Editing a minibinder against an arsenical resistance operon repressor

The target is the arsenical resistance operon repressor from Eubacteriales.

Target sequence: MTEELPMVGRLPEFNEAEIRREVKRYKALGDETRLKMFRVLETGEHCVCELMEIFRLNQSLVSHHVKILENAGLVQGQRVGKFVYYHVVDGS

Starting binder sequence: MLKVLVVVMTKDGAEEKELKLPKSGLSLEELAKEVLKEIRKEYKNVKKHVVFVRKKDKLTIARYENGKLKLLIGEEGLKVNGEGQEIKVFVYYQ

The predicted pose of the binder on its target:
């Protein structure tokens, strides 16, 4: 009797890049403030100044949070004049 | 008398103004129309404005655009009396 084991099932072939992207998205939404911010952005686009008012956070804290959401591909910012507006990315 | 902090958003920056409206007990739509009436004295091409009313832990947000009010967050049918209410309006100028 050999010690070779029969092949009993196979792991699915993972798309490692897709797995890493999904983990990034969960990490981005795994914060109470960022989840709420994402939900607010689902109502329509908002500028950073509106988000500052909604959450009572200064500009650097709002920018920090939206940058994490943006880096995860959940939201996208667009500059119009001196203001940046964020919206949820379609196809999420 | 309602104190309304208005932030006028232009491509060149934001300008803050304080308005005092001689009315109270306004709906959000009535408030939006009164703010628009006052702001149009200086700013002719208002595109939309977003009304924020905060009292303690409760925040109500509505957008007024094209003569129509859309509630985004908070209490439908809110009356704005000024008592313990912070009122801020972001006005988007063309």
């Amino acid at each position: 009797m050999t010690e070779e084991l029969p092949m009993v099932g196979r792991l699915p072939e993972f798309n490692e890049a897709e797995i890493r992207r999904e983990v990034k998205r969960y990490k981005a939404l795994g914060d109470e403030t960022r989840l709420k911010m994402f939900r607010v952005l689902e109502t329509g686009e908002h500028c950073v100044c509106e988000l500052m008012e909604i959450f009572r956070l200064n500009q650097s804290l709002v920018s920090h949070h939206v940058k994490i959401l943006e880096n995860a591909g959940l939201v996208q910012g667009q500059r119009v004049g001196k203001f940046v507006y964020y919206h949820v990315v379609d196809g999420s | 008398m309602l104190k309304v902090l208005v932030v006028v958003m232009t491509k060149d920056g934001a300008e803050e103004k304080e308005l005092k409206l001689p009315k109270s007990g306004l709906s959000l739509e009535e408030l939006a129309k009164e703010v628009l009436k006052e702001i149009r004295k200086e700013y002719k091409n208002v595109k939309k404005h977003v009304v924020f009313v905060r009292k303690k832990d409760k925040l109500t947000i509505a957008r007024y655009e094209n003569g129509k009010l859309k509630l985004l967050i908070g209490e439908e049918g809110l009356k704005v009396n000024g008592e313990g209410q912070e009122i801020k309006v972001f006005v988007y100028y063309q």

Every structure and outcome here is a computed prediction, plausible but untested by experiment.

We begin with Q85Y, in a loop of the binder, and the variant is predicted to bind about as well as the starting design, our first baseline. Neither the glutamine nor the tyrosine keeps up any contact with the target, so the new aromatic ring seems to have nothing to work with. We leave this edit behind.

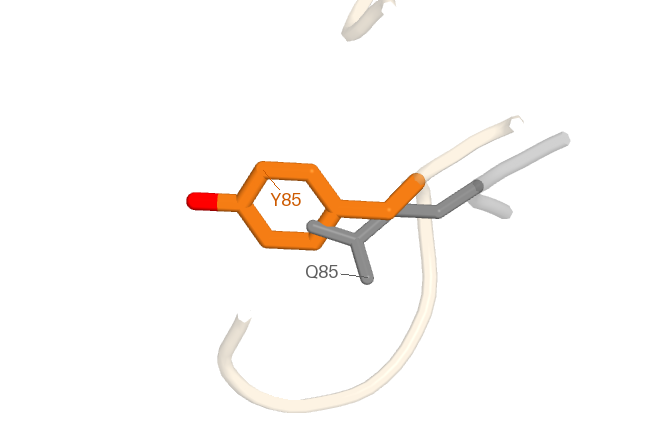
Binder edit Q85Y, with the old side chain in gray and the new one in orange; target residues, blue in the close-ups, are too distant to appear here. Throughout, dashed lines are the polar contacts of just the one model drawn; some don't hold up in repeat predictions, and the text doesn't count them.

Next comes R54W, on the binder's third strand, and the modelled interaction is essentially unchanged. The arginine hydrogen-bonds to the backbone of target E53 and I54, but it also lies against target R56, positive charge beside positive charge. Tryptophan gives up those contacts and rests against E53. Perhaps the lost hydrogen bonds are balanced by the new packing and the relief from repulsion. The baseline keeps its arginine.

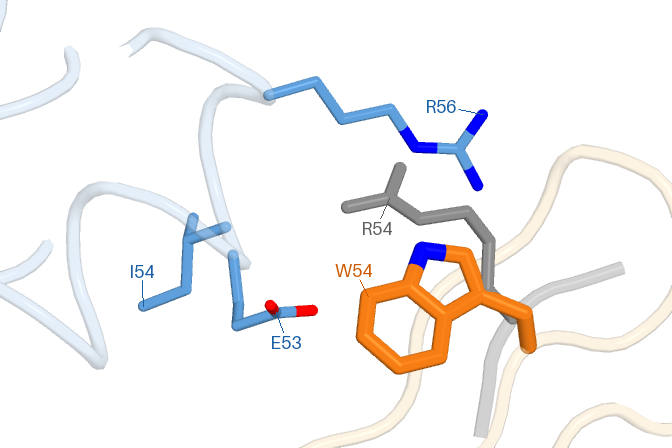
Binder edit R54W, with target E53, I54 and R56.

Now take F90V, on the sixth strand. This variant is predicted to bind far worse. In the baseline, the phenylalanine ring lies across C49, E50 and E53 on a target helix. With valine, the binder has no reliable placement on the target at all. A short, branched side chain probably cannot cover the same stretch of helix, and so F90 stays.

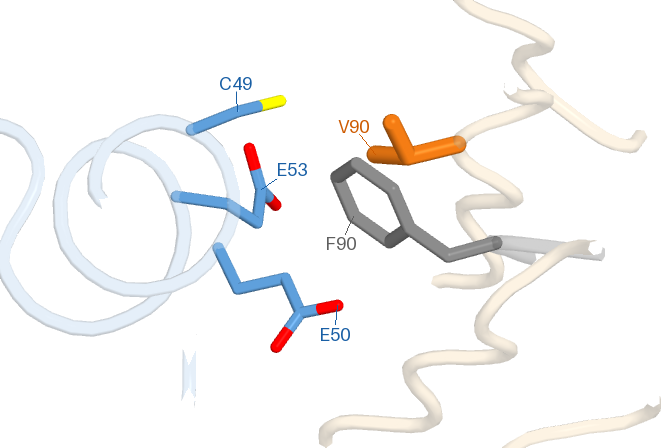
Binder edit F90V, with target C49, E50 and E53.

The combination M9K+K11Q+G13D+R54D underperforms by a wide margin in silico. Before the edits, binder M9 sits against target C49 and F83, binder K11 and G13 graze the target stretch from G81 to F83, and binder R54 makes its backbone hydrogen bonds. Afterwards, the binder's position is too uncertain for us to read contacts. Putting a charge where methionine meets a nonpolar patch could be costly, as could bringing an aspartate near target E53, but we cannot separate these effects. None of the edits is kept.

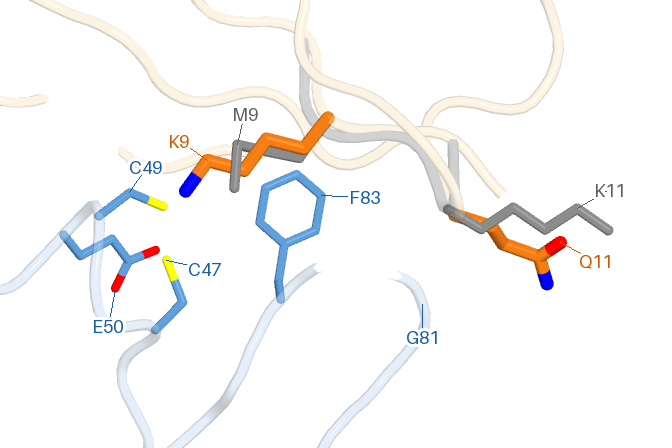
Binder edits M9K+K11Q, laid onto the earlier design's pose, with target C47, C49, E50, G81 and F83.

With L59A, on the fourth strand, the modelled interaction gets much weaker. The leucine makes a hydrophobic contact with target I54, and the alanine variant finds no convincing way to dock. Because this is a single edit, it suggests that the binder depends on nonpolar bulk here, probably to cover I54. We stay with the starting design.

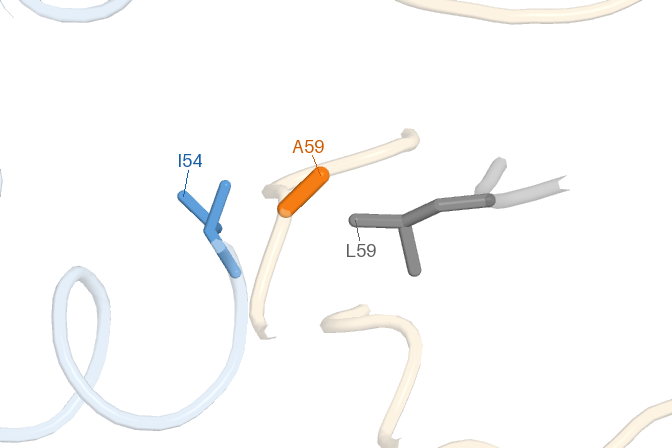
Binder edit L59A, superimposed on the earlier design's pose, with target I54.

Back on the sixth strand we have Y92H, and this variant is predicted to bind better. The tyrosine hydrogen-bonds to target E50 and leans on both E50 and Y85. Histidine keeps the bond to E50, still touches Y85, and now hydrogen-bonds to Y85 as well. Elsewhere, binder M9 picks up a contact with target C47. The smaller ring, with nitrogens that can donate or accept a hydrogen bond, seems well matched to this polar spot. Y92H goes into the baseline.

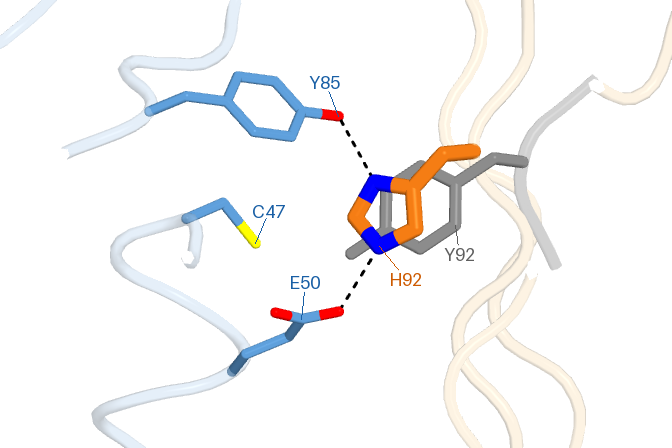
Binder edit Y92H, with target C47, E50 and Y85.

On that background, A14S+R63M+E86N+K88H underperforms in silico. Binder A14 nestles against target F83, which serine only brushes. Binder R63 hydrogen-bonds to the backbone of target T43, and binder E86 forms a salt bridge with target R56, while their replacements hold on to nothing. At position 88, histidine still touches target E53, but a hydrogen bond takes the place of lysine's salt bridge. The bridge from binder K48 to target E45 disappears too. Lost charge pairing is a reasonable explanation, though no single edit can be blamed, and the baseline stands.

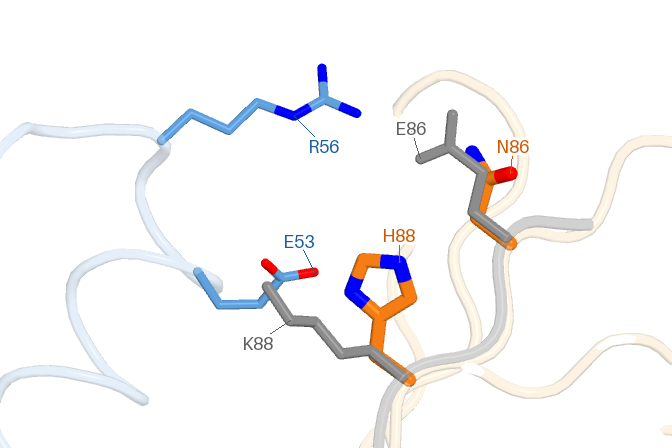
Binder edits K88H+E86N, with target E53 and R56.

Consider F52L, on the third strand. The modelled interaction gets stronger. Phenylalanine touches target E50, E53 and I54, whereas leucine touches just E53 and I54, so the contacts alone do not explain the gain. One possibility is that a smaller, more flexible hydrophobic side chain lets the strand settle more comfortably against the helix. The baseline now carries F52L+Y92H.

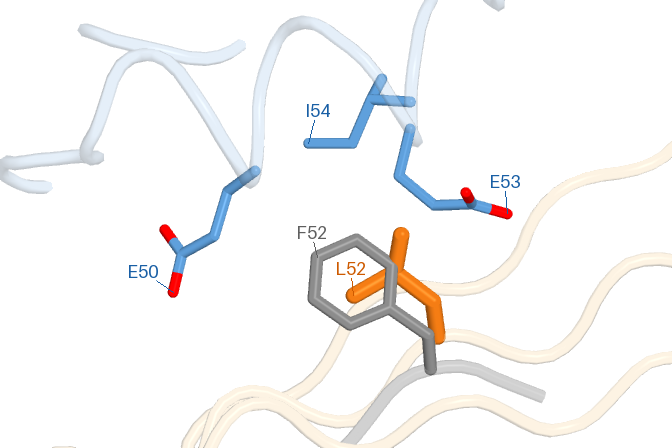
Binder edit F52L, with target E50, E53 and I54.

On the same strand, H49I performs about level with the baseline in silico. Isoleucine generally suits a beta strand, but neither it nor the histidine has a lasting contact with the target, which may be why the swap matters so little. It is not carried forward.

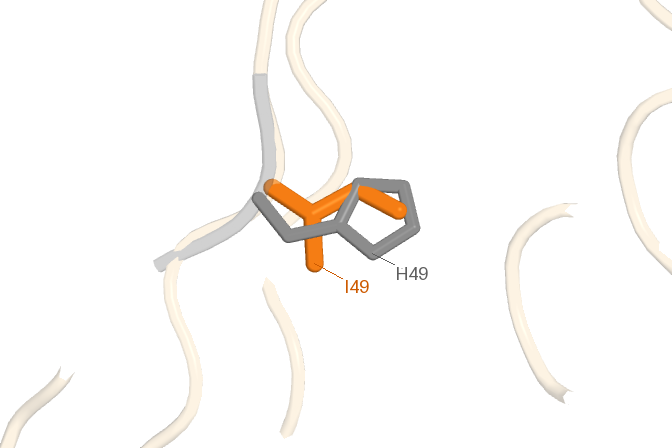
Binder edit H49I, with no target residue near enough to be drawn.

One residue back is K48D, and this variant is predicted to bind much worse. The lysine forms a salt bridge with E45 in a target loop. Aspartate is shorter, has the same charge as E45, and makes no stable contact. The rest of the strand also meets the target differently: binder V50 and L52 let go of target E50, E53 and I54, and binder V51 and V53 take over. Reversing the charge appears to disturb how the whole strand sits, so we keep K48.

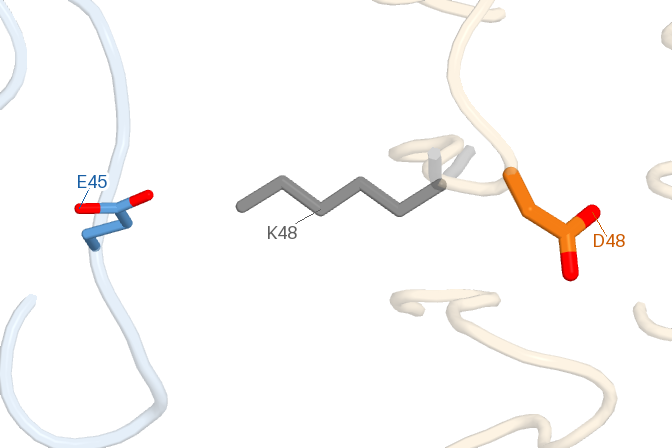
Binder edit K48D, with target E45.

Next is L2I+L5K+V51I+L72A, which outperforms the baseline in silico. Binder positions 2, 5 and 51 have no persistent contact with the target before or after. Position 72, on the fifth strand, touches target T43 as either leucine or alanine. The differences show up nearby: binder I61 reaches target V40, and binder R63 gains a hydrogen bond to target T43 and a contact with G44, while binder I73 loses touch with T43. The smaller alanine may make room for its neighbours, but the other edits could also act through the binder's fold. All four enter the baseline together.

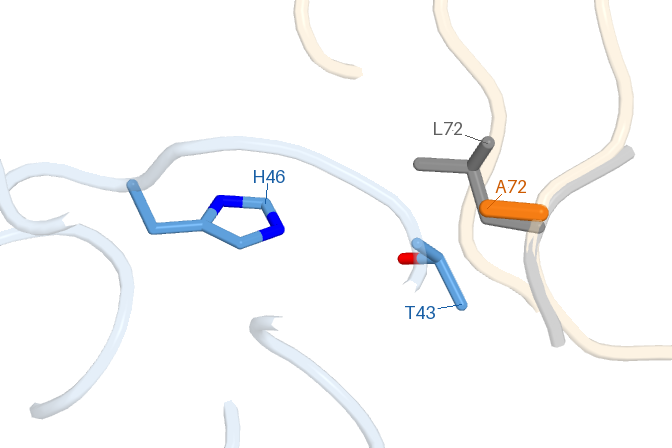
Binder edit L72A, with target T43 and H46.

With R54W+A72K+E86L+F90W, the modelled interaction gets far weaker. W54 lies against target I54 and R56 without arginine's backbone hydrogen bonds. K72 keeps the contact with target T43 and adds a hydrogen bond to H46. L86 loses the salt bridge to target R56, and W90 covers target C49 and E50 but no longer E53. Binder M9 also slips off target C49, and binder I61 off target V40. Recall that R54W alone makes little difference on the starting design. That points toward the other edits, or the combination, and we discard the set.

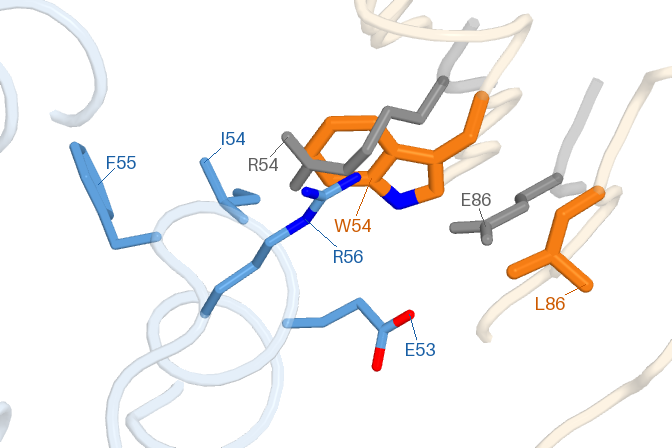
Binder edits R54W+E86L, with target E53, I54, F55 and R56.

On the second strand, G13S is predicted to bind about the same as the baseline. Glycine skims target K82 and F83, and serine skims only F83. A hydrogen bond appears between the backbones of binder K11 and target K82, while binder M9 loses its contact with target C47. These small changes may offset each other, and the glycine stays.

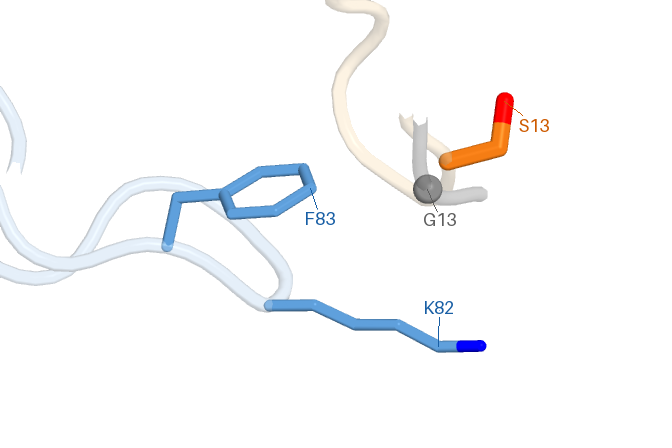
Binder edit G13S, with target K82 and F83.

The variant R54A+I61M+A72G+F90W underperforms heavily in silico. Alanine at 54 keeps none of arginine's contacts. M61 touches target H46 instead of V40 and I54, G72 hardly reaches target T43, and W90 meets target E50 and E53 but misses C49. Binder R63 gains a hydrogen bond to the backbone of target G44 and packs against H46, yet binder L52 parts from target I54, and the bridge from binder E86 to target R56 breaks. Reduced coverage of I54 is a plausible cause, although the edits are not tested separately. The baseline is unchanged.

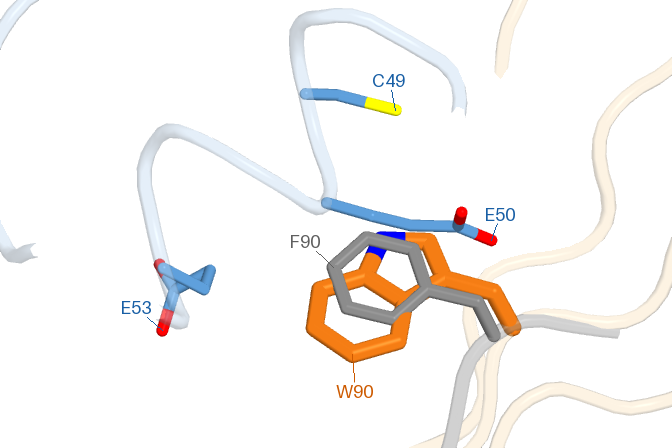
Binder edit F90W, with target C49, E50 and E53.

Now we turn to K48F+R54L+I61L+E86P, which is predicted to bind far worse. F48 and P86 give up the salt bridges to target E45 and R56, and L54 only grazes R56, with no hydrogen bonds to the target backbone. L61 holds on to target I54 but exchanges V40 for H46. Binder V50 also loses target E50, and binder I73 loses target V40. The missing charge pairs may well contribute, and proline tends to disrupt a strand, but again the causes are entangled. These edits are dropped.

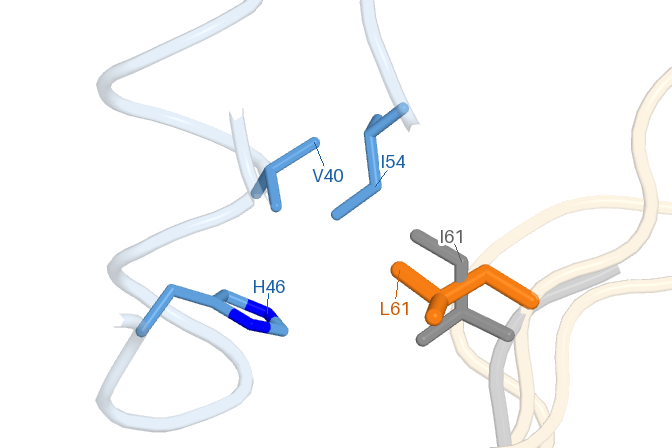
Binder edit I61L, with target V40, H46 and I54.

Returning to the third strand with L52A, we see the modelled interaction get much weaker. Leucine rests on target E53 and I54, and alanine holds neither. Binder I61 loses target V40 as well, and a new hydrogen bond from binder R63 to the backbone of target G44 evidently does not compensate. Taken with F52L, this suggests a preferred size: phenylalanine is workable, leucine fits better, and alanine is too short. L52 stays.

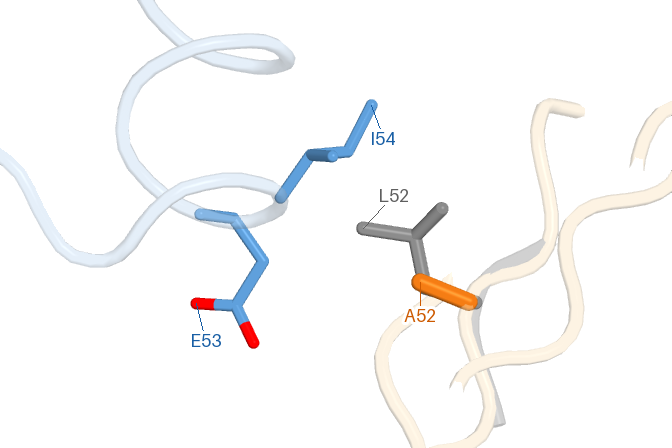
Binder edit L52A, with target E53 and I54.

The best design overall is therefore L2I+L5K+V51I+F52L+L72A+Y92H. It is predicted to bind far better than the starting design, and its interface is modelled with confidence.

Final binder sequence: MIKVKVVVMTKDGAEEKELKLPKSGLSLEELAKEVLKEIRKEYKNVKKHVILVRKKDKLTIARYENGKLKLAIGEEGLKVNGEGQEIKVFVHYQ

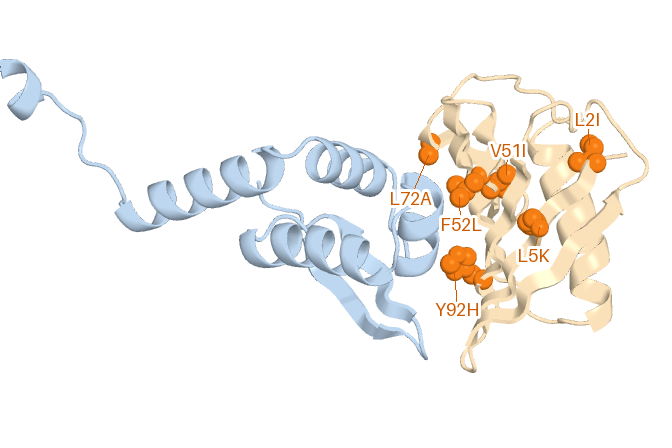
The whole final complex, with the target in pale blue, the binder in pale orange, and the side chains that differ from the start as orange spheres.

So what does this target want from a binder? The predictions favor a sheet that lays well-sized hydrophobic side chains over the target helix bearing C49, E50, E53 and I54. The clearest evidence is for binder L52, L59 and F90, with V50 and I61 also touching that helix. To either side, binder M9 covers target C47, C49 and F83, binder A14 joins it on F83, and binder I61 and I73 meet target V40, though these positions are not tested alone.

Around that core, the predictions favor matched polar partners. Single edits support histidine at binder position 92, hydrogen-bonding to target E50 and Y85, and lysine at 48, facing target E45. The best design also pairs binder E86 with target R56 and binder K88 with target E53, and sets binder R63 and a small A72 against target T43, but the support for these comes only from combined edits. Binder R54 hydrogen-bonds to the target backbone, although tryptophan does about as well there on the starting design.

The predictions argue against cutting binder positions 52 or 59 down to alanine, shrinking 90 to valine, or reversing the charge at 48. More tentatively, they argue against removing the other salt bridges, replacing I61, or enlarging F90 to tryptophan, since every variant that includes one of those edits underperforms in silico.